# Reading a minibinder interface on a TfoX N-terminal domain

The surface this binder covers is a patch of β-strands bordered by loops, on a TfoX N-terminal domain-containing protein from Rhodobacterales. Methionines, leucines and aromatic rings share the patch with polar and positively charged side chains. The binder is a helical miniprotein of 84 residues.

Target sequence: MSIDDSDIAFAVDLFSGLGGLTKRKMFGGMCLYRDGTVFALLSSTGRIYLKTKDPAALYGQETEQFHTMPYWALPEDALDDPETAVGYARAALSLL

Starting binder sequence: NENGENSSPETRRLLRRAFRVRLRIYRARLARGAAHATPAEEEEMEASMEGLSASNREFFMMIFVMMLDNYSEAELRAQFRAYQ

Predicted starting complex, target first:
């Protein structure tokens, strides 16, 4: 199973306010970068995860973890709210 | 789940092929000091997935993410050993 272009376009659009976005499509998924630093991945099902060691600090809750990696699913309230999504991404990047 | 379903010799052979290709490309990437594989290397990695299940492909997405974070070859091999 692999991510399709509409899932990619959705995520790129969602984080567009962050600035400096690049992407790499790999292995049925995608990674998003800000100024060359990876901050997010999209799984093969299109689910969006942000890189963090502490989802409770970042989101105020624990969400689904991507396997055993320090990537945790973006909360549902951010999926319709670019300001919230960008806020989480900016916070995650500041803590790297 | 997917680890228990990797029991066939053919599946294990395909998994080893995919993993060996990725390790070779990872070493070459690191030797160049590059953040990413080349487009040709990316095509080769994708081709190595031929015949693998969706869950096997998801495992290699995890390996890919570990490589983006520059995990050591020993750590990558440990993950692969545990998976198969």
């Amino acid at each position: 199973m692999s991510i399709d272009d509409s899932d990619i376009a959705f995520a790129v659009d969602l984080f567009s306010g962050l600035g400096g976005l690049t992407k790499r499509k790999m292995f049925g998924g995608m990674c998003l970068y800000r100024d060359g630093t990876v901050f997010a991945l999209l799984s093969s099902t299109g689910r969006i995860y942000l890189k963090t060691k502490d989802p409770a600090a970042l989101y105020g809750q624990e969400t689904e973890q991507f396997h055993t990696m320090p990537y945790w699913a973006l909360p549902e309230d951010a999926l319709d709210d670019p300001e919230t999504a960008v806020g989480y991404a900016r916070a995650a990047l500041s803590l790297l | 789940n997917e680890n228990g379903e990797n029991s066939s010799p053919e599946t294990r052979r395909l998994l080893r092929r995919a993993f060996r290709v990725r390790l070779r490309i990872y070493r070459a990437r690191l030797a160049r000091g590059a953040a990413h594989a080349t487009p040709a290397e990316e095509e080769e990695m994708e081709a190595s997935m031929e015949g693998l299940s969706a869950s096997n492909r998801e495992f290699f997405m995890m390996i890919f993410v570990m490589m983006l974070d520059n995990y050591s070859e020993a750590e990558l091999r440990a993950q692969f050993r545990a998976y198969q």

Every structure here is a computed model of the two proteins together, and every binding outcome is a prediction drawn from such models, not a measurement.

At the start, the binder's helix 3 lies across target strand residues G29, C31 and L41 and reaches the target loop carrying F66, H67 and M69. Helices 1 and 2, with the loop between them, meet target R24, M26 and F27. Each mutant is compared with the parent, meaning the best design so far. Mutations are always in the binder. Both chains have a Y71, so watch which is meant.

## 1. M61F

Is the M61F mutant worth pursuing for binding? Yes, it is predicted to bind better. In helix 3, binder M61 rests against target G29, L41 and F66. Phenylalanine keeps these partners and adds target M30 and C31, while binder M62 gains contact with target F66. Glycine has no side chain, so the ring probably fills space over target G29 more fully than methionine does. M61F is carried forward.

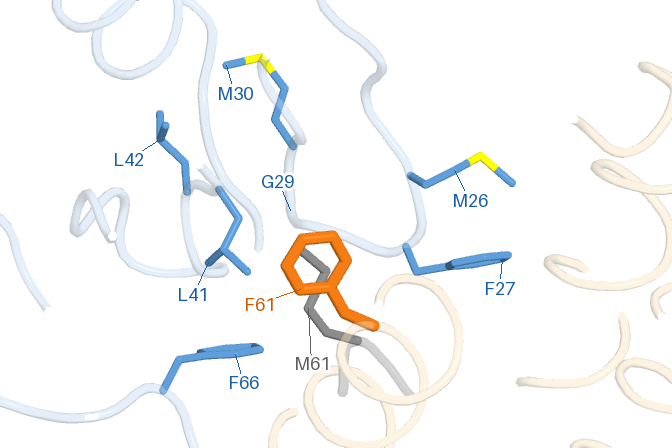
M61F, with the old side chain in gray, the new one in orange and target residues including G29, M30, L41 and F66 in blue. Each close-up shows one of several predicted models, with close polar atoms joined by dashes; the text counts only contacts that most of the models share.

## 2. F61L

Can you order F61L without worrying about losing binding? No, binding is expected to drop. Binder F61 spans target G29, M30, C31, L41 and F66, whereas leucine reaches only F66. Hydrophobicity alone seems insufficient here: the smaller, branched side chain loses touch with the strands. The parent keeps F61.

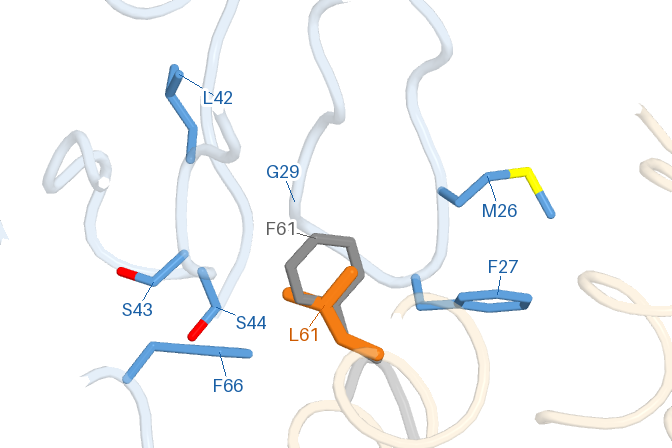
F61L among target residues including F27, G29, L42 and F66.

## 3. H36A

Does H36A bring about stronger binding than the parent's? No, predicted binding is about the same. From a binder loop, H36 lies against target R24 and hydrogen-bonds to it, while alanine only grazes that arginine. Losing the bond costs little, which suggests that the histidine contributes little overall. The parent stays as it is.

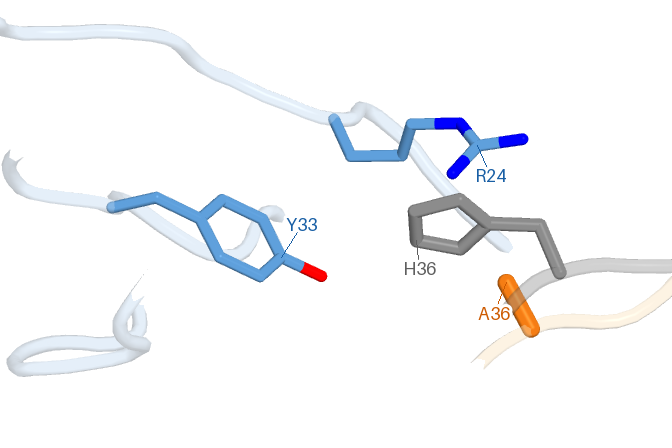
H36A beside target R24 and Y33.

## 4. E58K

What's the binding verdict on E58K? Unfavorable: modelled binding is weaker. Binder E58, in helix 3, hydrogen-bonds to target H67 and to both the side chain and backbone of target S44, and it touches target F66. Lysine merely leans on S44, and binder H36 also loses its packing against target R24. Glutamate accepts hydrogen bonds, a role that lysine's charged amine cannot take over, and this probably explains the loss.

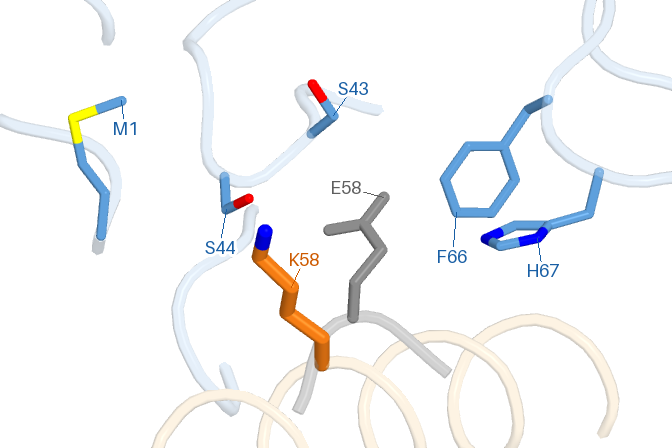
E58K near target S43, S44, F66 and H67.

## 5. H36Y and D69Y

Is the mutant combining H36Y and D69Y worth pursuing? No, it is predicted to bind far worse. In the parent, H36 hydrogen-bonds to target R24, and D69 in helix 3 forms a salt bridge with target K51 and a hydrogen bond with target Y71. The mutant cannot be placed reliably on the target, so its contacts are unknown. Losing the salt bridge is a plausible cause, but tolerance of alanine at binder position 36 does not guarantee room for tyrosine.

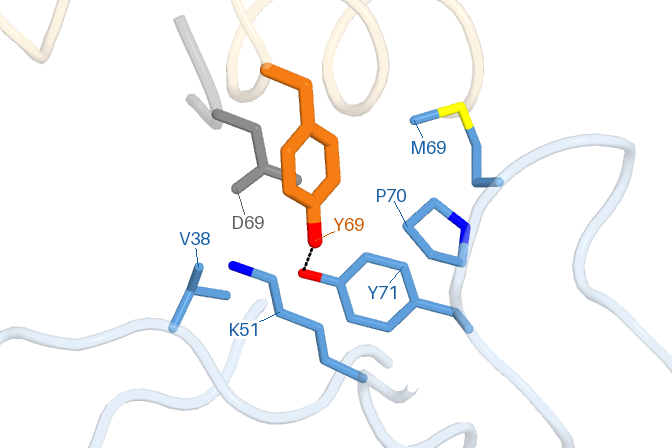
D69Y with target V38, K51, M69, P70 and Y71.

## 6. E58R and M62R

Can you order E58R with M62R and count on keeping binding? No, binding is predicted to fall. Both sit in helix 3. Binder R58 touches target S44 but gives up glutamate's hydrogen bonds. Binder R62 keeps methionine's contacts with target F66, H67 and M69 and adds a hydrogen bond to H67. The result echoes E58K, suggesting that position 58 is ill suited to a long cation, though the effects of the two mutations cannot be separated.

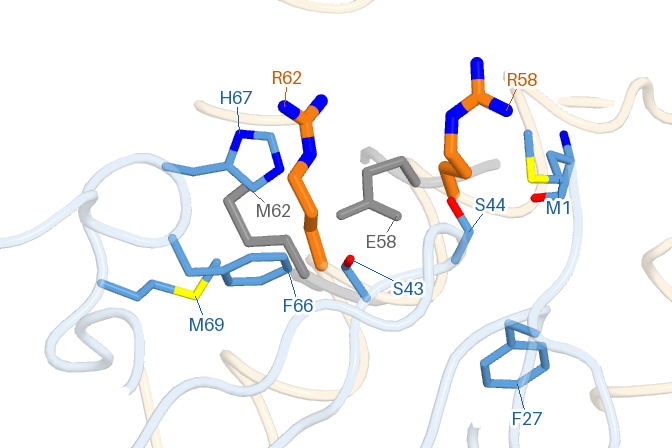
E58R and M62R near target S44, F66, H67 and M69.

## 7. F64Y and L68E

Do F64Y and L68E bring about stronger binding than the parent's? Yes, much stronger binding is predicted. In helix 3, Y64 preserves the ring's contacts with target M26, F27 and C31 and adds a hydrogen bond to target R24. One turn along, E68 trades leucine's contact with target C31 for packing and a hydrogen bond with target Y33.

Nearby, target R24 gains a hydrogen bond to the backbone of binder A37 and loses the one to binder H36. Both mutations offer polar partners to polar target side chains, which may explain the gain, but neither can take the credit alone. Both are carried forward.

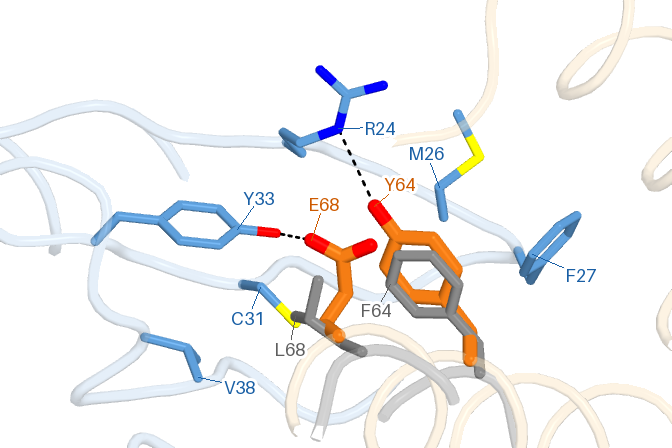
F64Y and L68E with target R24, M26, F27, C31 and Y33.

## 8. E46D and M66L

What's the binding verdict on E46D with M66L? Strongly unfavorable: computed binding is far weaker. Binder position 46, in helix 2, still touches target F27, and position 66, in helix 3, still touches target M69. Packing is lost elsewhere, between binder D69 and target Y71 and between binder Y71 and target M69. These shifts do not clearly explain so large a drop from two conservative substitutions. Neither is kept.

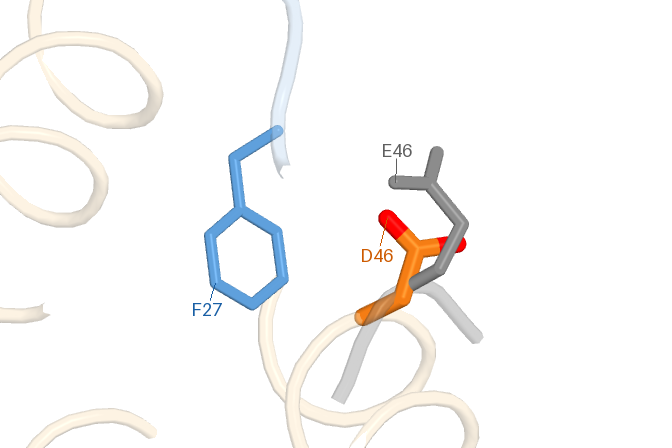
E46D beside target F27.

## 9. E42W

Is the E42W mutant worth pursuing for binding? No, it is expected to bind worse. Binder E42, in helix 2, forms a salt bridge with target R24 and rests on target M26. Tryptophan contacts target M26 and F27 but cannot pair with a charge in the same way, and the hydrogen bonds from binder A37 and Y64 to R24 disappear too. Extra hydrophobic contact apparently fails to repay the loss of this polar network.

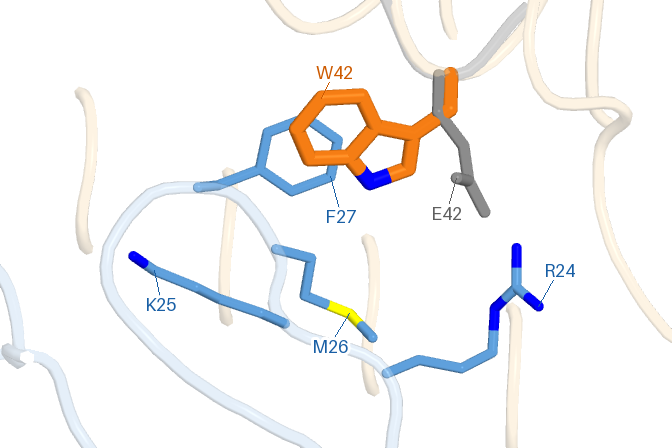
E42W with target R24, K25, M26 and F27.

## 10. E58M and Y71Q

Can you order E58M with Y71Q without risking binding? No, a large drop is predicted. Binder M58 lies against target S43, S44 and F66 but lacks glutamate's hydrogen bonds to target S44 and H67. In the loop after helix 3, binder Q71 scarcely reaches target M69, on which the tyrosine rests in the parent. A polar anchor and a hydrophobic contact go together, and either loss could matter.

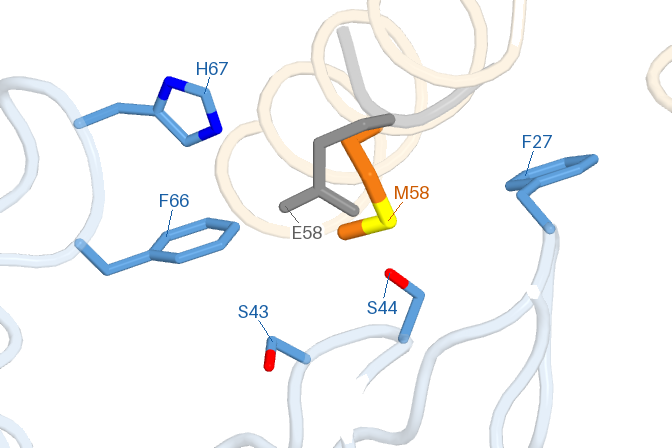
E58M near target S43, S44, F66 and H67.

## 11. M62Y

Does M62Y make binding stronger than the parent's? No, modelled binding weakens sharply. Tyrosine retains methionine's contacts with target F66, H67 and M69 and even adds a hydrogen bond to target T68. Farther away, binder E46 loses its packing on target F27, as does binder E68 on target Y33. The local contacts do not explain the result, though a rigid ring may shift the binder where flexible methionine can adapt.

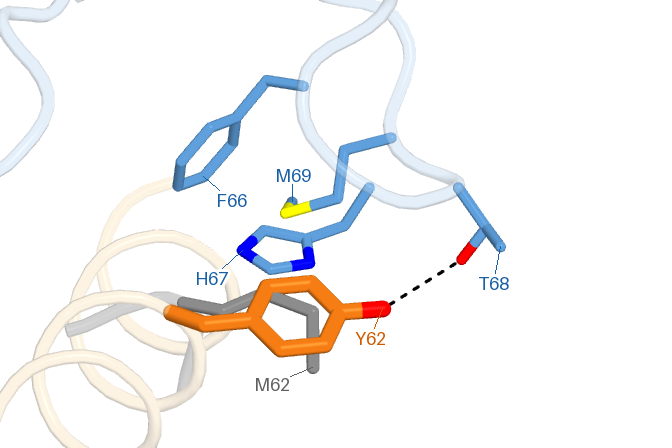
M62Y with target F66, H67, T68 and M69.

## 12. Y71F

What's the binding verdict on the binder's Y71F? Indifferent: no real change is predicted. Phenylalanine stays against target M69 and also touches target P70, while several contacts elsewhere come and go. The tyrosine hydroxyl therefore seems dispensable as long as the ring remains. The parent keeps its tyrosine.

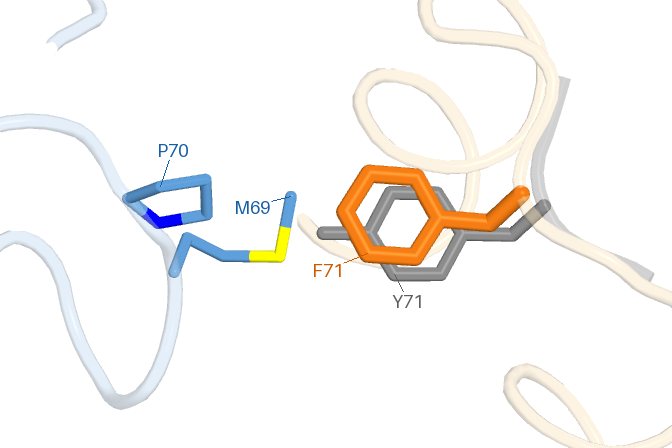
Binder Y71F beside target M69 and P70.

## 13. E68A and Y71V

Is the mutant with E68A and Y71V worth pursuing? No, its predicted binding is far worse. Binder A68 touches target Y33 and V38 but cannot make glutamate's hydrogen bond to Y33. Binder V71 loses target M69 and finds no lasting partner. Both mutants that remove the ring at binder position 71 fare badly, but each also removes hydrogen bonding elsewhere, so the ring's importance remains an inference.

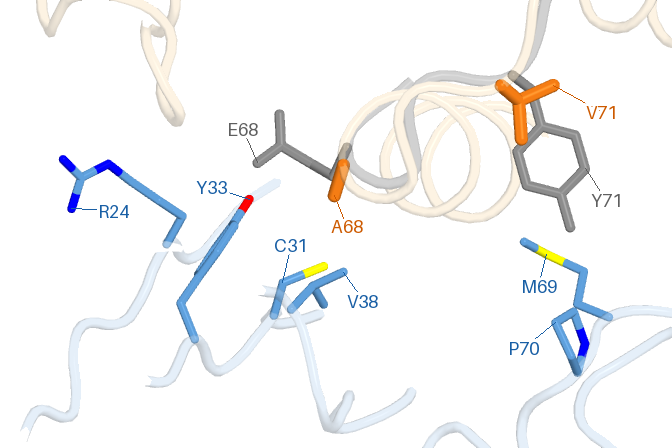
Binder E68A and Y71V near target Y33, V38, M69 and P70.

## 14. E42Q and D69K

Can you order E42Q with D69K without worrying about binding? No, binding is expected to fall steeply. The parent pairs E42 with target R24 and D69 with target K51. This mutant neutralizes the first acid and reverses the charge of the second, and no dependable model of its complex emerges. Lost attraction, perhaps with repulsion from target K51, is a reasonable explanation, although each mutation's share is unknown.

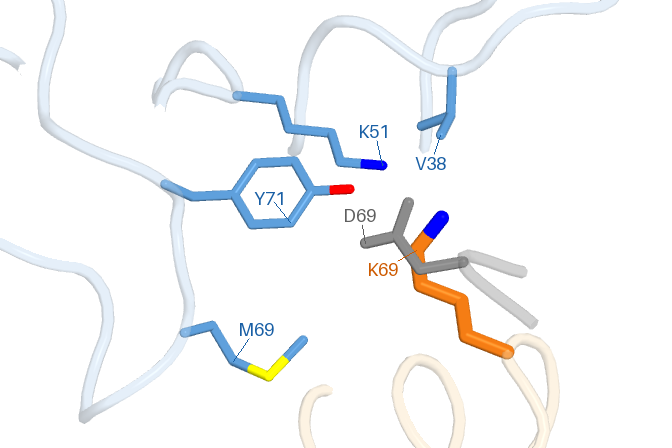
D69K with target V38, K51, M69 and Y71.

## 15. E46R and E58S

Do E46R and E58S bring about stronger binding? No, computed binding roughly matches the parent's. Binder R46 rests on target F27 as glutamate does. Binder S58 loses the hydrogen bond to target S44 but keeps one to target H67, which lysine, arginine and methionine at this position all fail to do. That bond may matter more than the negative charge, unless the two mutations simply offset each other. The parent is unchanged.

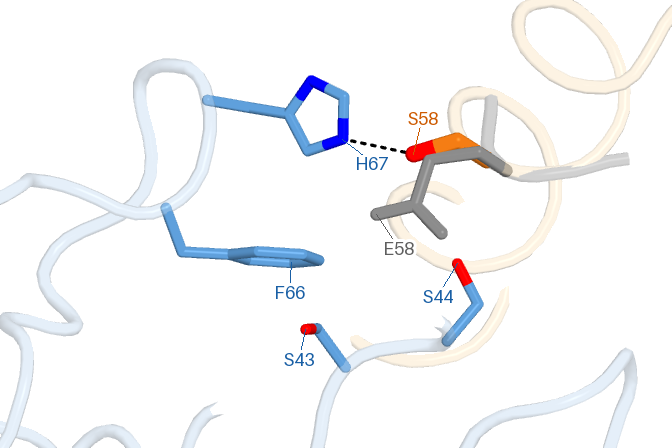
E58S near target S43, S44, F66 and H67.

## 16. F61V

What's the binding verdict on F61V? Unfavorable: weaker binding is predicted. In this parent, F61 contacts target G29, M30, L41, L42 and F66. Valine reaches only target F27 and G29, and binder V65 loses touch with target M69. As with leucine, a smaller aliphatic side chain seems unable to cover the strand surface beneath the ring.

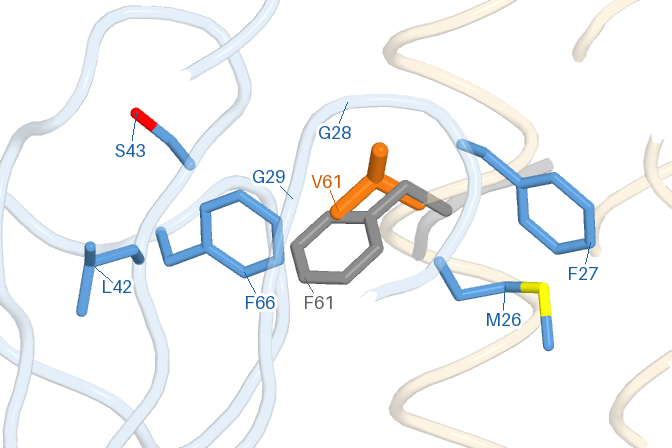
F61V among target residues including F27, G29, L42 and F66.

## 17. V65I

Is the V65I mutant worth pursuing for binding? No, it is modelled as binding worse. Binder V65, in helix 3, sits against target L41, M69 and Y71. Isoleucine keeps these and adds target C31, but binder E68 and D69 lose their packing on target Y33 and Y71, respectively, and binder A37 loses its bond to target R24. The site may already be full, so that even one more carbon pushes neighbors out of place.

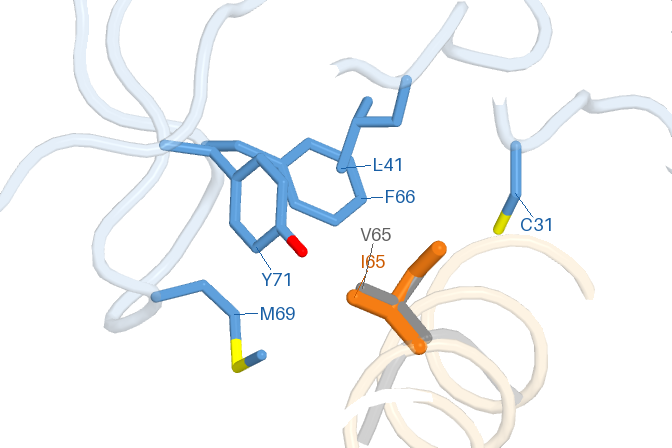
V65I with target C31, L41, F66, M69 and Y71.

## 18. L14R and A54P

Can you order L14R with A54P without worrying about losing binding? Yes, binding is predicted to hold steady. Binder position 14, in helix 1, has no consistent contact with the target as either residue. Position 54, in helix 3, only brushes target M1 before and after. Even drastic substitutions seem to matter little this far from the heart of the interface. Neither is carried forward.

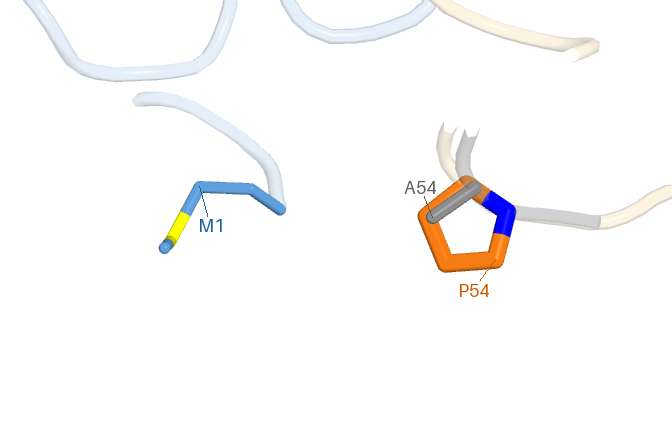
A54P beside target M1.

## 19. R22L

Does R22L bring about stronger binding than the parent's? Yes, predicted binding is much stronger. From helix 1, both arginine and leucine contact target F27. With leucine, binder M45 and E46 also reach target M26, and E46 hydrogen-bonds to the backbone of target F27, although binder Y64 loses its bond to target R24. A compact, uncharged side chain probably suits the phenyl ring and lets helix 2 settle closer. R22L is carried forward.

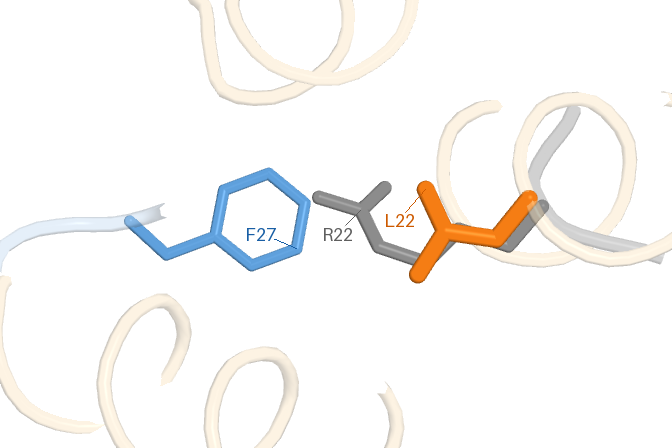
R22L beside target F27.

## The resulting design

The best design overall is mutant 19, which carries R22L, M61F, F64Y and L68E. It is predicted to bind far better than the starting binder, and its interface is modelled with confidence.

Final binder sequence: NENGENSSPETRRLLRRAFRVLLRIYRARLARGAAHATPAEEEEMEASMEGLSASNREFFFMIYVMMEDNYSEAELRAQFRAYQ

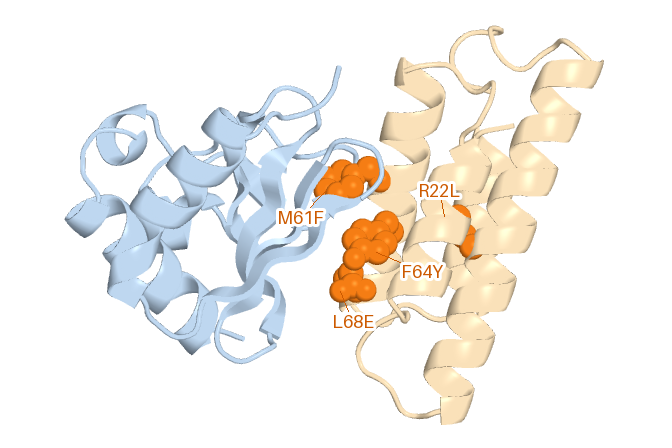
The whole final complex, with the target in pale blue, the binder in pale orange and the side chains that differ from the start as orange spheres.

## What this target wants from a binder

The predictions favor a closely fitted hydrophobic center on helix 3. Binder position 61 does best with phenylalanine spread over target G29, M30 and L41, ahead of methionine, leucine or valine. Larger is not always better: valine is favored over isoleucine at 65, and methionine over tyrosine at 62. Beside target F27, leucine is strongly preferred to arginine at binder position 22. An aromatic ring at binder position 71 appears useful against target M69.

Around that center, the predictions favor matched polar partners: binder E42 for target R24, binder D69 for target K51, and a side chain at binder position 58 that hydrogen-bonds to target H67. Binder Y64 and E68 are favored as a pair, with the ring on target M26, F27 and C31 and the acid bonded to target Y33. Binder positions 14, 36 and 54 show no benefit from the substitutions tried.

The models argue against removing the acids that face target R24 and K51, placing a long cation at binder position 58, and shrinking binder F61. They also caution against assuming that a conservative swap is harmless, since V65I and the pairing of E46D with M66L both lower predicted binding.